Student: The target is the guanine nucleotide exchange domain of an archaeal elongation factor EF1B: MGKAALIYAVRPDGPDVDMDKLEECIRGVPYFETLEKKPFIYGMEQIIATFILDDKDPKSDPDSVEKQLSETEGVSSIEQLALTLI

The starting design is a 76-residue minibinder: SAYTELMRRNLDHEVPVFEREAAKHGIEATPRLFMKFYTRAQQRFKVYVAENGDDLSDDDVRAFLEENAEEFMAEQ

The two are predicted to dock like this:
């Protein structure tokens, strides 16, 4: 009976990925709360995205969010940074 | 998690290892190639930690990254 903050780092598959379009796609993932662009490596950026999950909603699970992020065009790597009860 | 901390600690090693092995194989070290290398290294390291535990030293992780980089470049 609570909510959880799920935080991912989302990394592009190259420097030519349109990061604004990637942000737009991530904002469309269910349970999206906020995102921030941060430096990564080789002059690329990564997106730190936060989702708020609710354990009363059977569709609100981390695996569903992870799957949608990993399937997003231009994404090569994602990393779960946190899953924290709030 | 221990896996997340190990990977973060070793990001600084992945770039030098990648560049060194690319040079040995005469392959241009580009950001796109790096992301293929990095993604493969992450997947393989998760399996390695699951099989061998997460009490690995920095030297153990560097050896893993060097071996993975050598194999990766040989496949290019």
């Amino acid at each position: 009976m609570g909510k959880a903050a799920l935080i991912y780092a989302v990394r592009p598959d190259g420097p030519d990925v349109d990061m604004d379009k990637l942000e737009e796609c991530i904002r469309g993932v269910p349970y999206f709360e906020t995102l921030e662009k941060k430096p990564f490596i080789y002059g690329m950026e990564q997106i730190i995205a936060t989702f708020i999950l609710d354990d009363k909603d059977p569709k609100s699970d981390p695996d569903s969010v992870e799957k949608q992020l990993s399937e997003t065009e231009g994404v090569s790597s994602i990393e779960q940074l946190a899953l924290t009860l709030i | 998690s221990a896996y997340t901390e190990l990977m973060r600690r070793n990001l600084d090693h992945e770039v030098p290892v990648f560049e060194r092995e690319a040079a040995k194989h005469g392959i241009e070290a580009t950001p796109r190639l790096f992301m293929k290398f990095y993604t493969r290294a992450q997947q393989r390291f998760k399996v390695y930690v699951a099989e061998n535990g997460d009490d690995l030293s920095d030297d153990d992780v560097r050896a893993f990254l060097e071996e993975n980089a050598e194999e990766f470049m040989a496949e290019q």

Where do they meet?

Tutor: Binder helices 1 and 2 cover the target's hydrophobic Phe40, Ile41, Tyr42 and Met44. Helix 2 also reaches target Arg11, a loop bearing target Asp13, Pro15 and Asp16, and the strand from target Ser76 to Leu81. Residues not marked as the target's are the binder's. Every structure and binding outcome here comes from computation rather than experiment.

Student: Each step edits the baseline, the best design so far. Thr4 in helix 1 grazes target Glu79 and Gln80. Might Thr4→Pro be expected to bind more poorly?

Tutor: No; predicted binding is similar, so the baseline stays. Pro4 makes no lasting contact, and Val15 leaves target Tyr42. The threonine probably contributes little here.

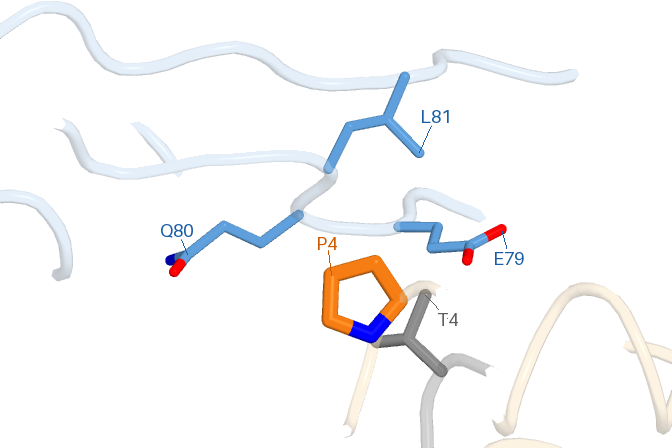
Thr4→Pro beside target Glu79, Gln80 and Leu81, with the old side chain gray, the new one orange and target residues blue. Throughout, dashed lines are the polar contacts of just the one model drawn; the text goes by what most predictions agree on, which may be fewer bonds.

Student: Phe18 in helix 1 rests on target Tyr42, and Arg32 in helix 2 forms salt bridges with target Asp13 and Asp16. Does Thr4→Ala + Phe18→Leu + Arg32→Ser make a better binder?

Tutor: No, it's predicted to be about the same and isn't kept. That packing and those bridges go, while Ala4 and Arg8 engage target Glu79, perhaps compensating.

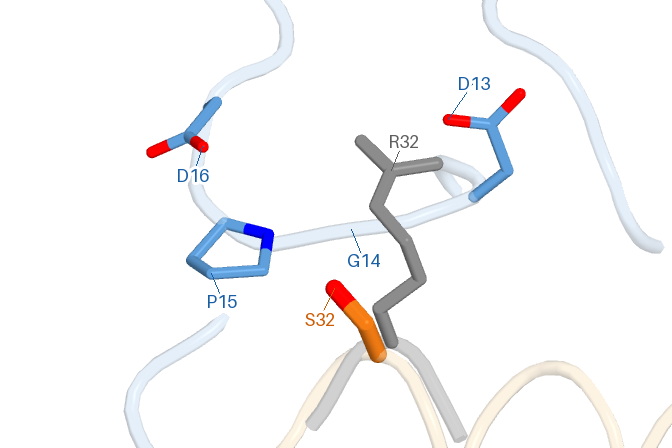
Arg32→Ser beside target Asp13, Gly14, Pro15 and Asp16.

Student: Loop residue Ala29 has no stable target contact. What happens to binding with Ala29→Met?

Tutor: Predicted binding stays put, as does the baseline. Met29 finds no partner either. Gln42 gains a hydrogen bond to target Ile78's backbone, while Val15 loses target Tyr42.

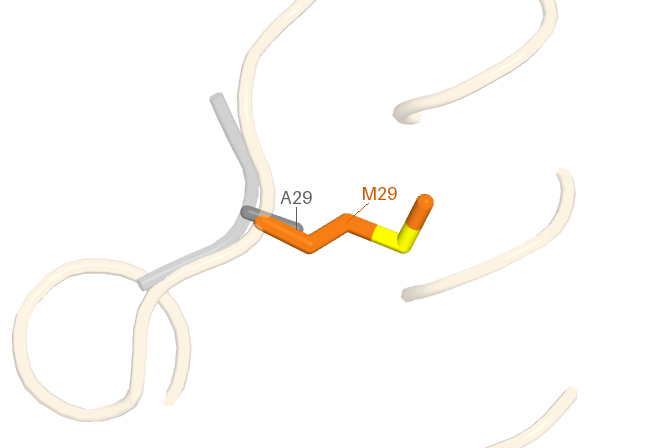
Ala29→Met, with no target residue near enough to draw.

Student: Thr39 in helix 2 hydrogen-bonds to target Ser76's backbone. What's the verdict on Thr39→Ile?

Tutor: Indifferent: no real change is predicted, and Thr39 stays. Lacking a hydroxyl, isoleucine simply leans on target Ser76. New contacts from Thr4 and Arg8 to target Glu79 may offset the lost bond.

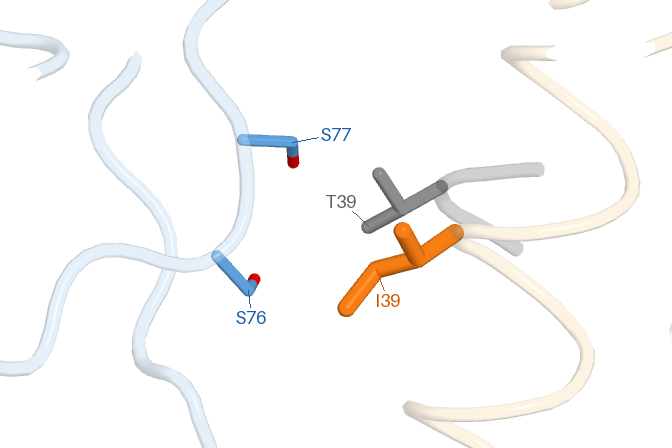
Thr39→Ile beside target Ser76 and Ser77.

Student: Asn10 in helix 1 doesn't engage the target. Might Asn10→Leu bind more poorly?

Tutor: No; it's predicted to bind better and becomes the baseline. Leu10 also stays off the target. Tyr38 gains a hydrogen bond to target Ser77, while Arg32 loses target Asp13 and Thr39 its bond to target Ser76. These contacts don't explain the gain; leucine may favor the helix.

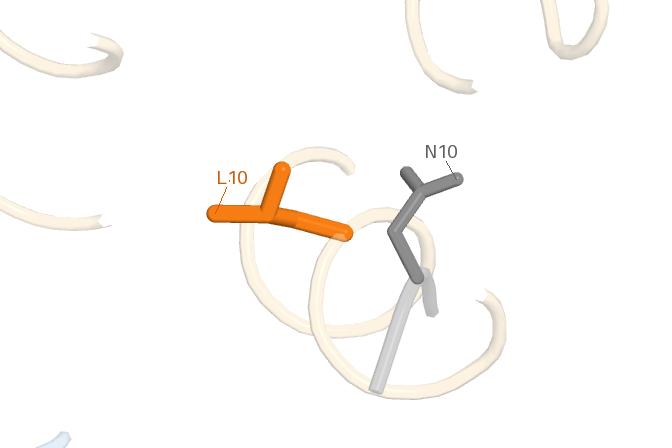
Asn10→Leu, with the old binder laid onto the new pose and no target residue close enough to draw.

Student: Arg32 still pairs with target Asp16. Does Arg32→Lys improve the binder?

Tutor: No, modelled binding is similar, so Arg32 stays. Lysine keeps the salt bridge and lies against target Pro15, suggesting either positive side chain serves.

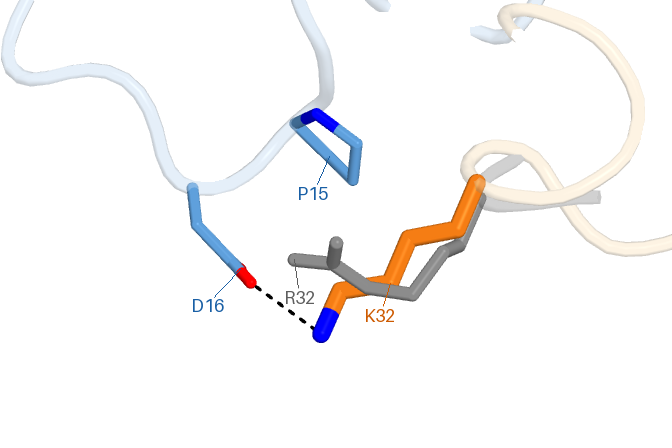
Arg32→Lys beside target Pro15 and Asp16.

Student: Arg8 in helix 1 brushes target Glu79, and Pro31 in helix 2 sits against target Pro15 and Tyr42. What happens with Arg8→Tyr + Pro31→Arg + Arg32→Gln?

Tutor: Predicted binding drops sharply, and the edits are discarded. No reliable pose emerges. Replacing compact proline and removing target Asp16's charged partner could both hurt.

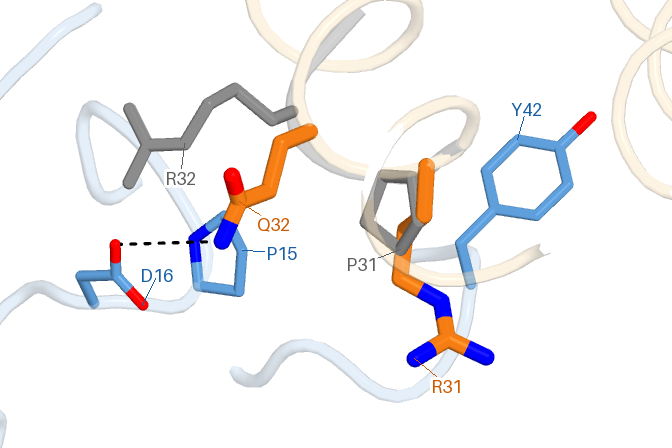
Pro31→Arg + Arg32→Gln beside target Pro15, Asp16 and Tyr42.

Student: Val15 in helix 1 and Phe34 in helix 2 cover target Ile41 and Tyr42, and Ala29 skims that tyrosine. What's the verdict on Val15→Leu + Ala29→Phe + Phe34→Tyr?

Tutor: Unfavorable: much weaker predicted binding, so the baseline holds. The binder's placement is uncertain. Each side chain grows, possibly crowding the hydrophobic patch.

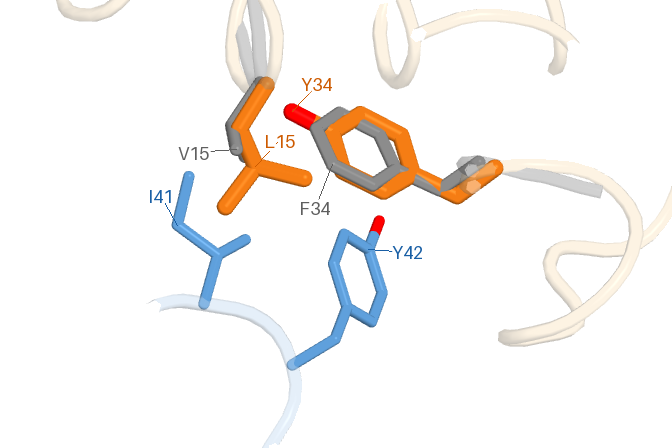
Phe34→Tyr + Val15→Leu near target Ile41 and Tyr42, with the variant laid onto the earlier pose.

Student: Leu11 in helix 1 lightly contacts target Arg11, Phe40 and Ile41. Might Leu11→Met + Ala29→Gly + Pro31→Ile bind more poorly?

Tutor: Yes, poorer binding is expected, and nothing is kept. The pose is too doubtful to read contacts from. Adding glycine and removing proline may loosen the approach to helix 2.

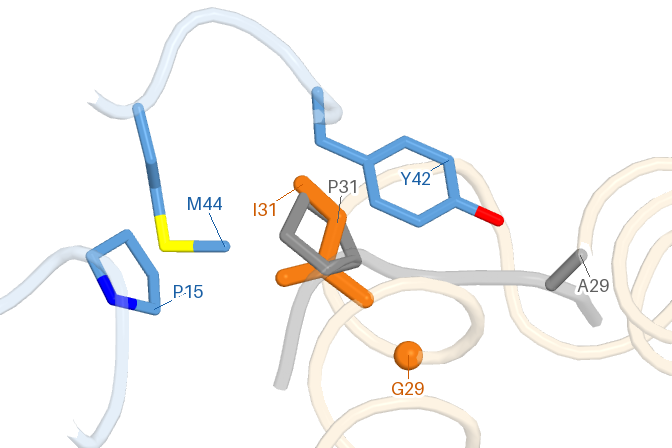
Pro31→Ile + Ala29→Gly beside target Pro15, Tyr42 and Met44.

Student: Phe18 and Phe34 meet target Tyr42, while Met35 in helix 2 lies against target Asp13, Gly14, Phe40 and Met44. Does Phe18→Val + Phe34→Ile + Met35→Leu make a better binder?

Tutor: No, a far worse one by prediction, so it's dropped. It has no dependable pose. All three stay hydrophobic, which suggests that shape matters: branched chains may not replace flat rings and flexible methionine.

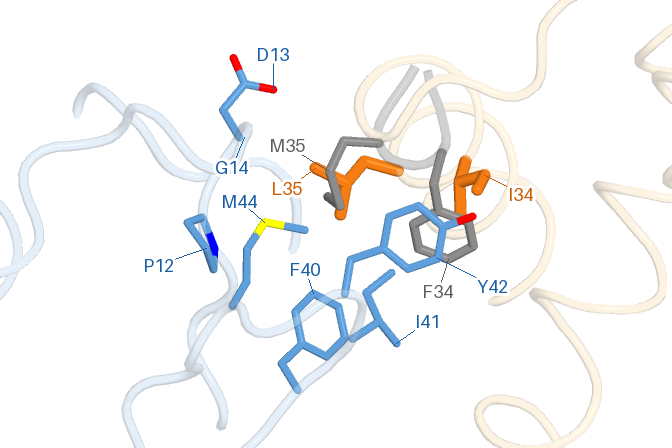
Met35→Leu + Phe34→Ile among target Asp13, Phe40, Ile41, Tyr42 and Met44.

Student: Val15, Pro31 and Met35 all touch the target's hydrophobic patch. What happens with Val15→Ile + Pro31→Met + Met35→Thr?

Tutor: Computed binding falls steeply, and the baseline stands. No convincing pose appears. Short, polar threonine might leave target Phe40 and Met44 uncovered, but its effect isn't isolated.

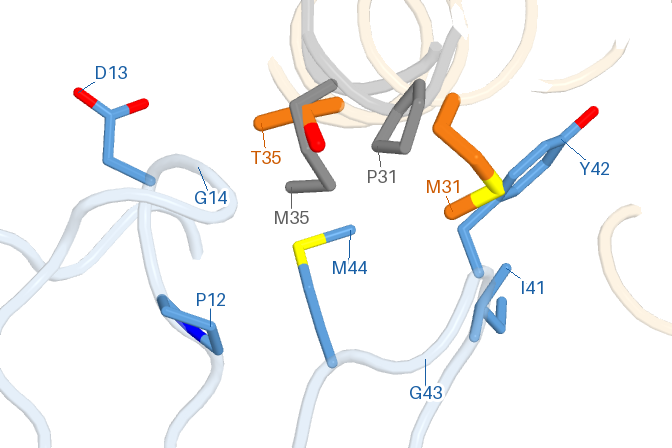
Met35→Thr + Pro31→Met near target Asp13, Tyr42 and Met44, with the variant laid onto the earlier pose.

Student: Tyr3 in helix 1 has no regular partner, Arg8 grazes target Glu79, and Ala29 grazes target Tyr42. What's the verdict on Tyr3→Leu + Arg8→Gln + Ala29→Met?

Tutor: Favorable: much stronger predicted binding, and all three carry forward. Leu3 and Gln8 hold no contact and Met29 only skims target Tyr42, though Thr4 gains a hydrogen bond to target Gln80's backbone. That hardly explains so large a gain, and Ala29→Met alone was neutral earlier.

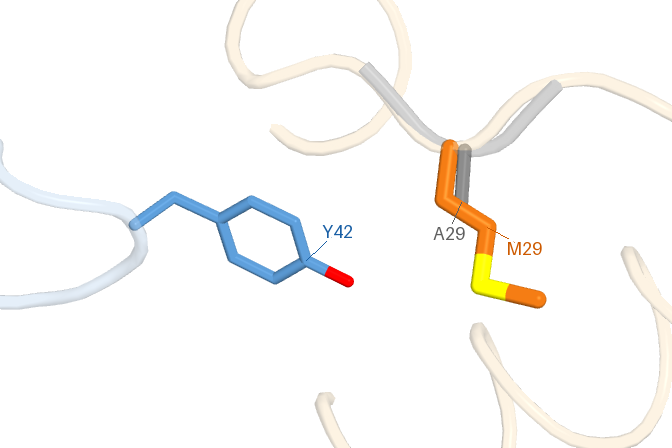
Ala29→Met beside target Tyr42.

Student: Thr4 now has that bond, Arg32 pairs with target Asp16, and Glu14 in helix 1 has no target partner. Might Thr4→Pro + Glu14→Ser + Arg32→Lys bind more poorly?

Tutor: No; better binding is expected, making this the baseline. Pro4 and Lys32 touch the target only lightly. Pro31 gains target Met44, and Thr39 hydrogen-bonds to target Ser76's backbone and side chain. Those gains may outweigh the contacts that Val15, Phe18 and Tyr38 lose with target Ile41, Tyr42 and Arg11, respectively. No single edit can be credited.

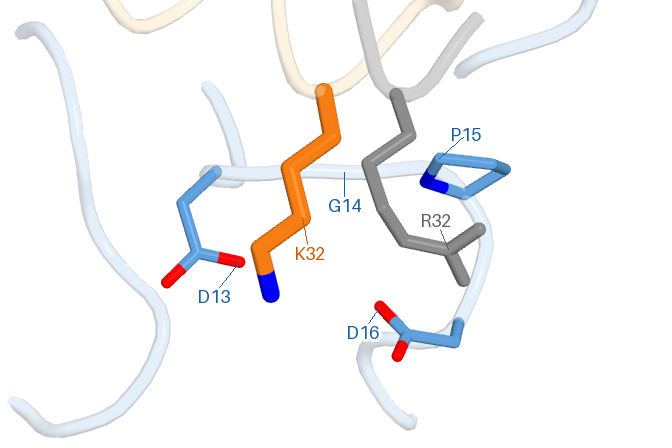
Arg32→Lys beside target Asp13, Gly14, Pro15 and Asp16.

Student: Glu67 in helix 3 is off the interface. Does Glu67→Ala make a better binder?

Tutor: No, the prediction is much the same, and Glu67 stays. Met29 settles against target Tyr42, but position 67 is probably too remote to matter.

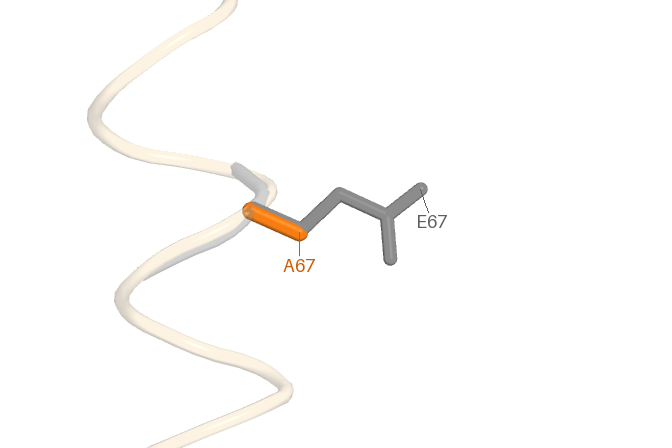
Glu67→Ala, with no target residue near enough to draw.

Student: Lys46 in helix 2 forms a salt bridge with target Glu79. What happens with Lys46→Tyr?

Tutor: Predicted binding increases, and Tyr46 joins the baseline. It only brushes target Ile78, Glu79 and Gln80, and Gln42 loses a hydrogen bond to target Glu79. The contacts leave the gain unexplained, though exposed salt bridges are often worth little.

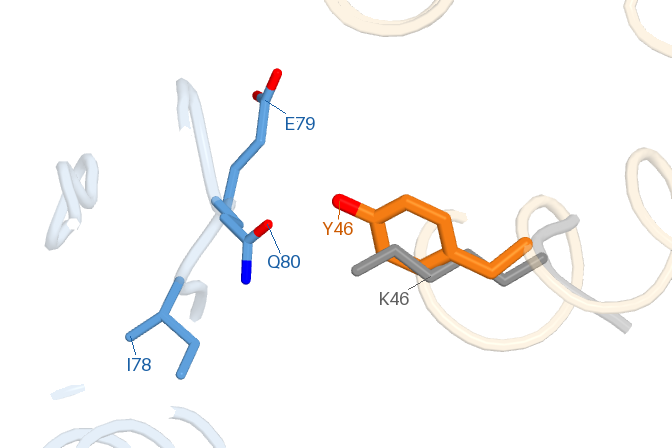
Lys46→Tyr beside target Ile78, Glu79 and Gln80.

Student: Pro4 skims target Glu79 and Leu81, Glu19 in helix 1 hydrogen-bonds to target Tyr42, and Phe34 covers target Ile41 and Tyr42. What's the verdict on Pro4→Leu + Glu19→Arg + Phe34→Ile?

Tutor: Unfavorable: far weaker modelled binding, so none is adopted. The pose is unresolved. Target Tyr42 may lose both a hydrogen-bond acceptor and an aromatic neighbor.

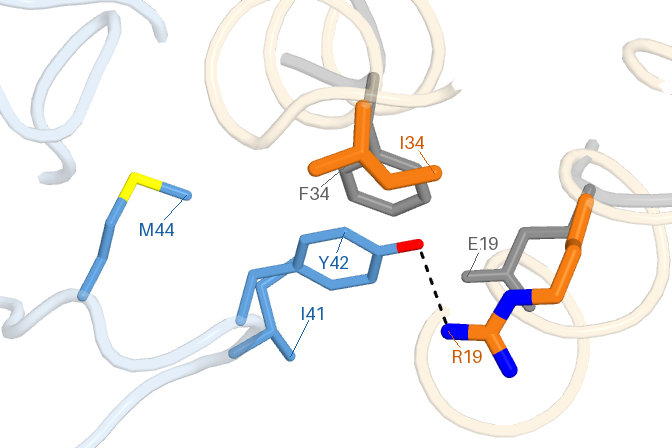
Phe34→Ile + Glu19→Arg beside target Ile41, Tyr42 and Met44.

Student: Thr39 nestles against target Ser76 and hydrogen-bonds to it. Might Thr39→Asp bind more poorly?

Tutor: Yes, poorer binding is expected, so Thr39 remains. Aspartate keeps the packing but loses the bonds, plausibly because it brings a charge and no donor. Isoleucine, tolerated on an earlier baseline, also lacks a donor but is uncharged.

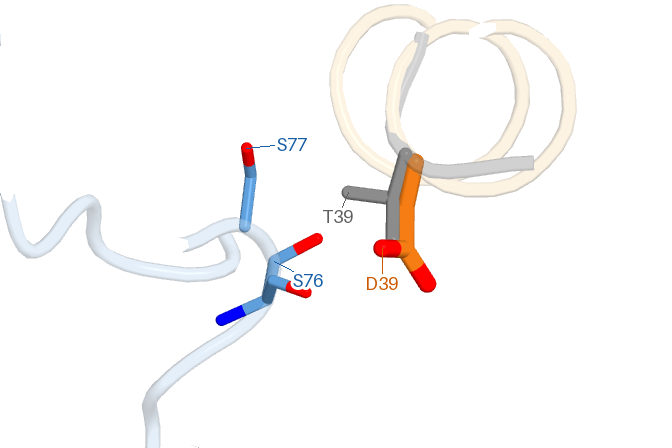
Thr39→Asp beside target Ser76 and Ser77.

Student: Pro4 still touches lightly, Lys32 grazes target Asp13 and Asp16, and Gln42 in helix 2 hydrogen-bonds to target Ser77 and target Ile78's backbone. Does Pro4→Thr + Lys32→Arg + Gln42→Asn improve the binder?

Tutor: No, it's predicted to be far worse and is set aside. Arg32 bridges both target aspartates, Thr4 meets target Leu81, Tyr38 bonds to target Arg11, and Asn42 and Tyr46 bond to target Glu79. But Gln42's bonds go, and Met35 and Thr39 each lose a contact with target Ser76. Holding that strand may matter more than adding salt bridges.

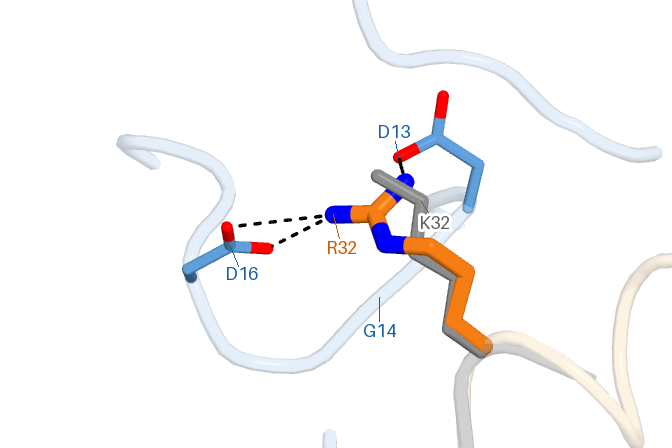
Lys32→Arg beside target Asp13, Gly14 and Asp16.

Student: Leu11 rests on target Phe40, Tyr38 in helix 2 on target Ser77, and Thr39 on target Ser76. What happens with Leu11→Tyr + Tyr38→His + Thr39→His?

Tutor: Predicted binding decreases greatly, leaving the baseline unchanged. Tyr11 still meets target Phe40, but His38 makes only glancing contact, His39 keeps just the backbone bond, and Gln42 loses target Ser77. A looser hold on the strand seems likely to blame, despite Val15 regaining target Ile41 and Lys32 pairing with target Asp13.

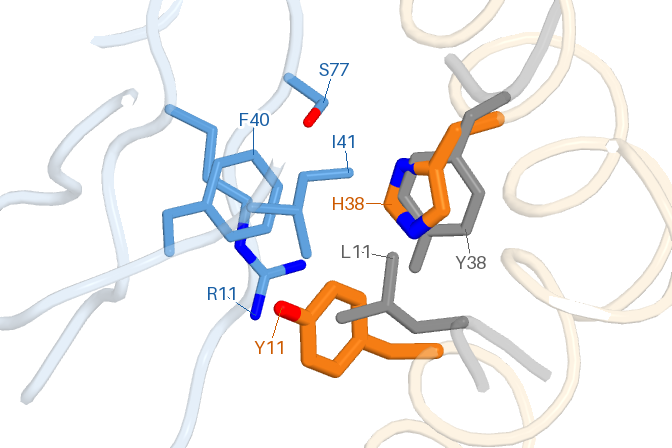
Leu11→Tyr + Tyr38→His beside target Arg11, Phe40, Ile41 and Ser77.

Student: Which design is best overall?

Tutor: The one carrying Tyr3→Leu + Thr4→Pro + Arg8→Gln + Asn10→Leu + Glu14→Ser + Ala29→Met + Arg32→Lys + Lys46→Tyr. It's predicted to bind far better than the start, with a confidently modelled interface: SALPELMQRLLDHSVPVFEREAAKHGIEMTPKLFMKFYTRAQQRFYVYVAENGDDLSDDDVRAFLEENAEEFMAEQ

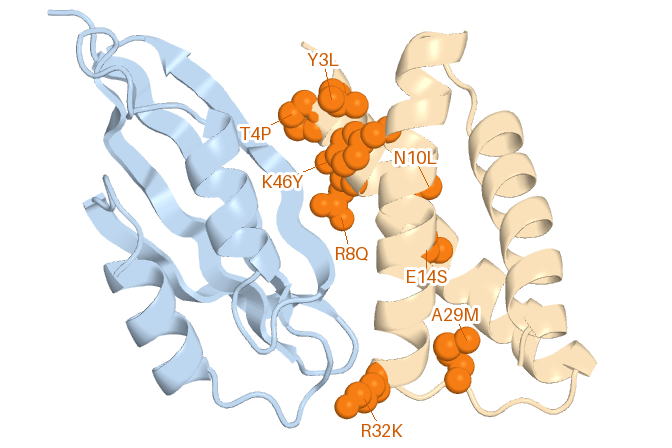
The final complex, with the target pale blue, the binder pale orange and side chains that differ from the start as orange spheres.

Student: What does this target want from a binder?

Tutor: The predictions favor well-fitted hydrophobic side chains on its patch: Leu11 on target Phe40, compact Pro31 on target Pro15, Tyr42 and Met44, aromatic Phe34 on target Ile41 and Tyr42, and flexible Met35 on target Phe40 and Met44. Glu19 adds a hydrogen bond to target Tyr42.

Along the strand, they favor uncharged hydrogen-bonding partners: Thr39 for target Ser76, and Gln42 for target Ser77 and Ile78. Tyr38 lies against target Ser77, and Met7 against target Glu79.

They disfavor aspartate at position 39 and reshaping several central residues together, although grouped edits leave individual requirements uncertain. Extra salt bridges promise no improvement, and the predicted gains come from edits at or beyond the rim, with the central residues left in place.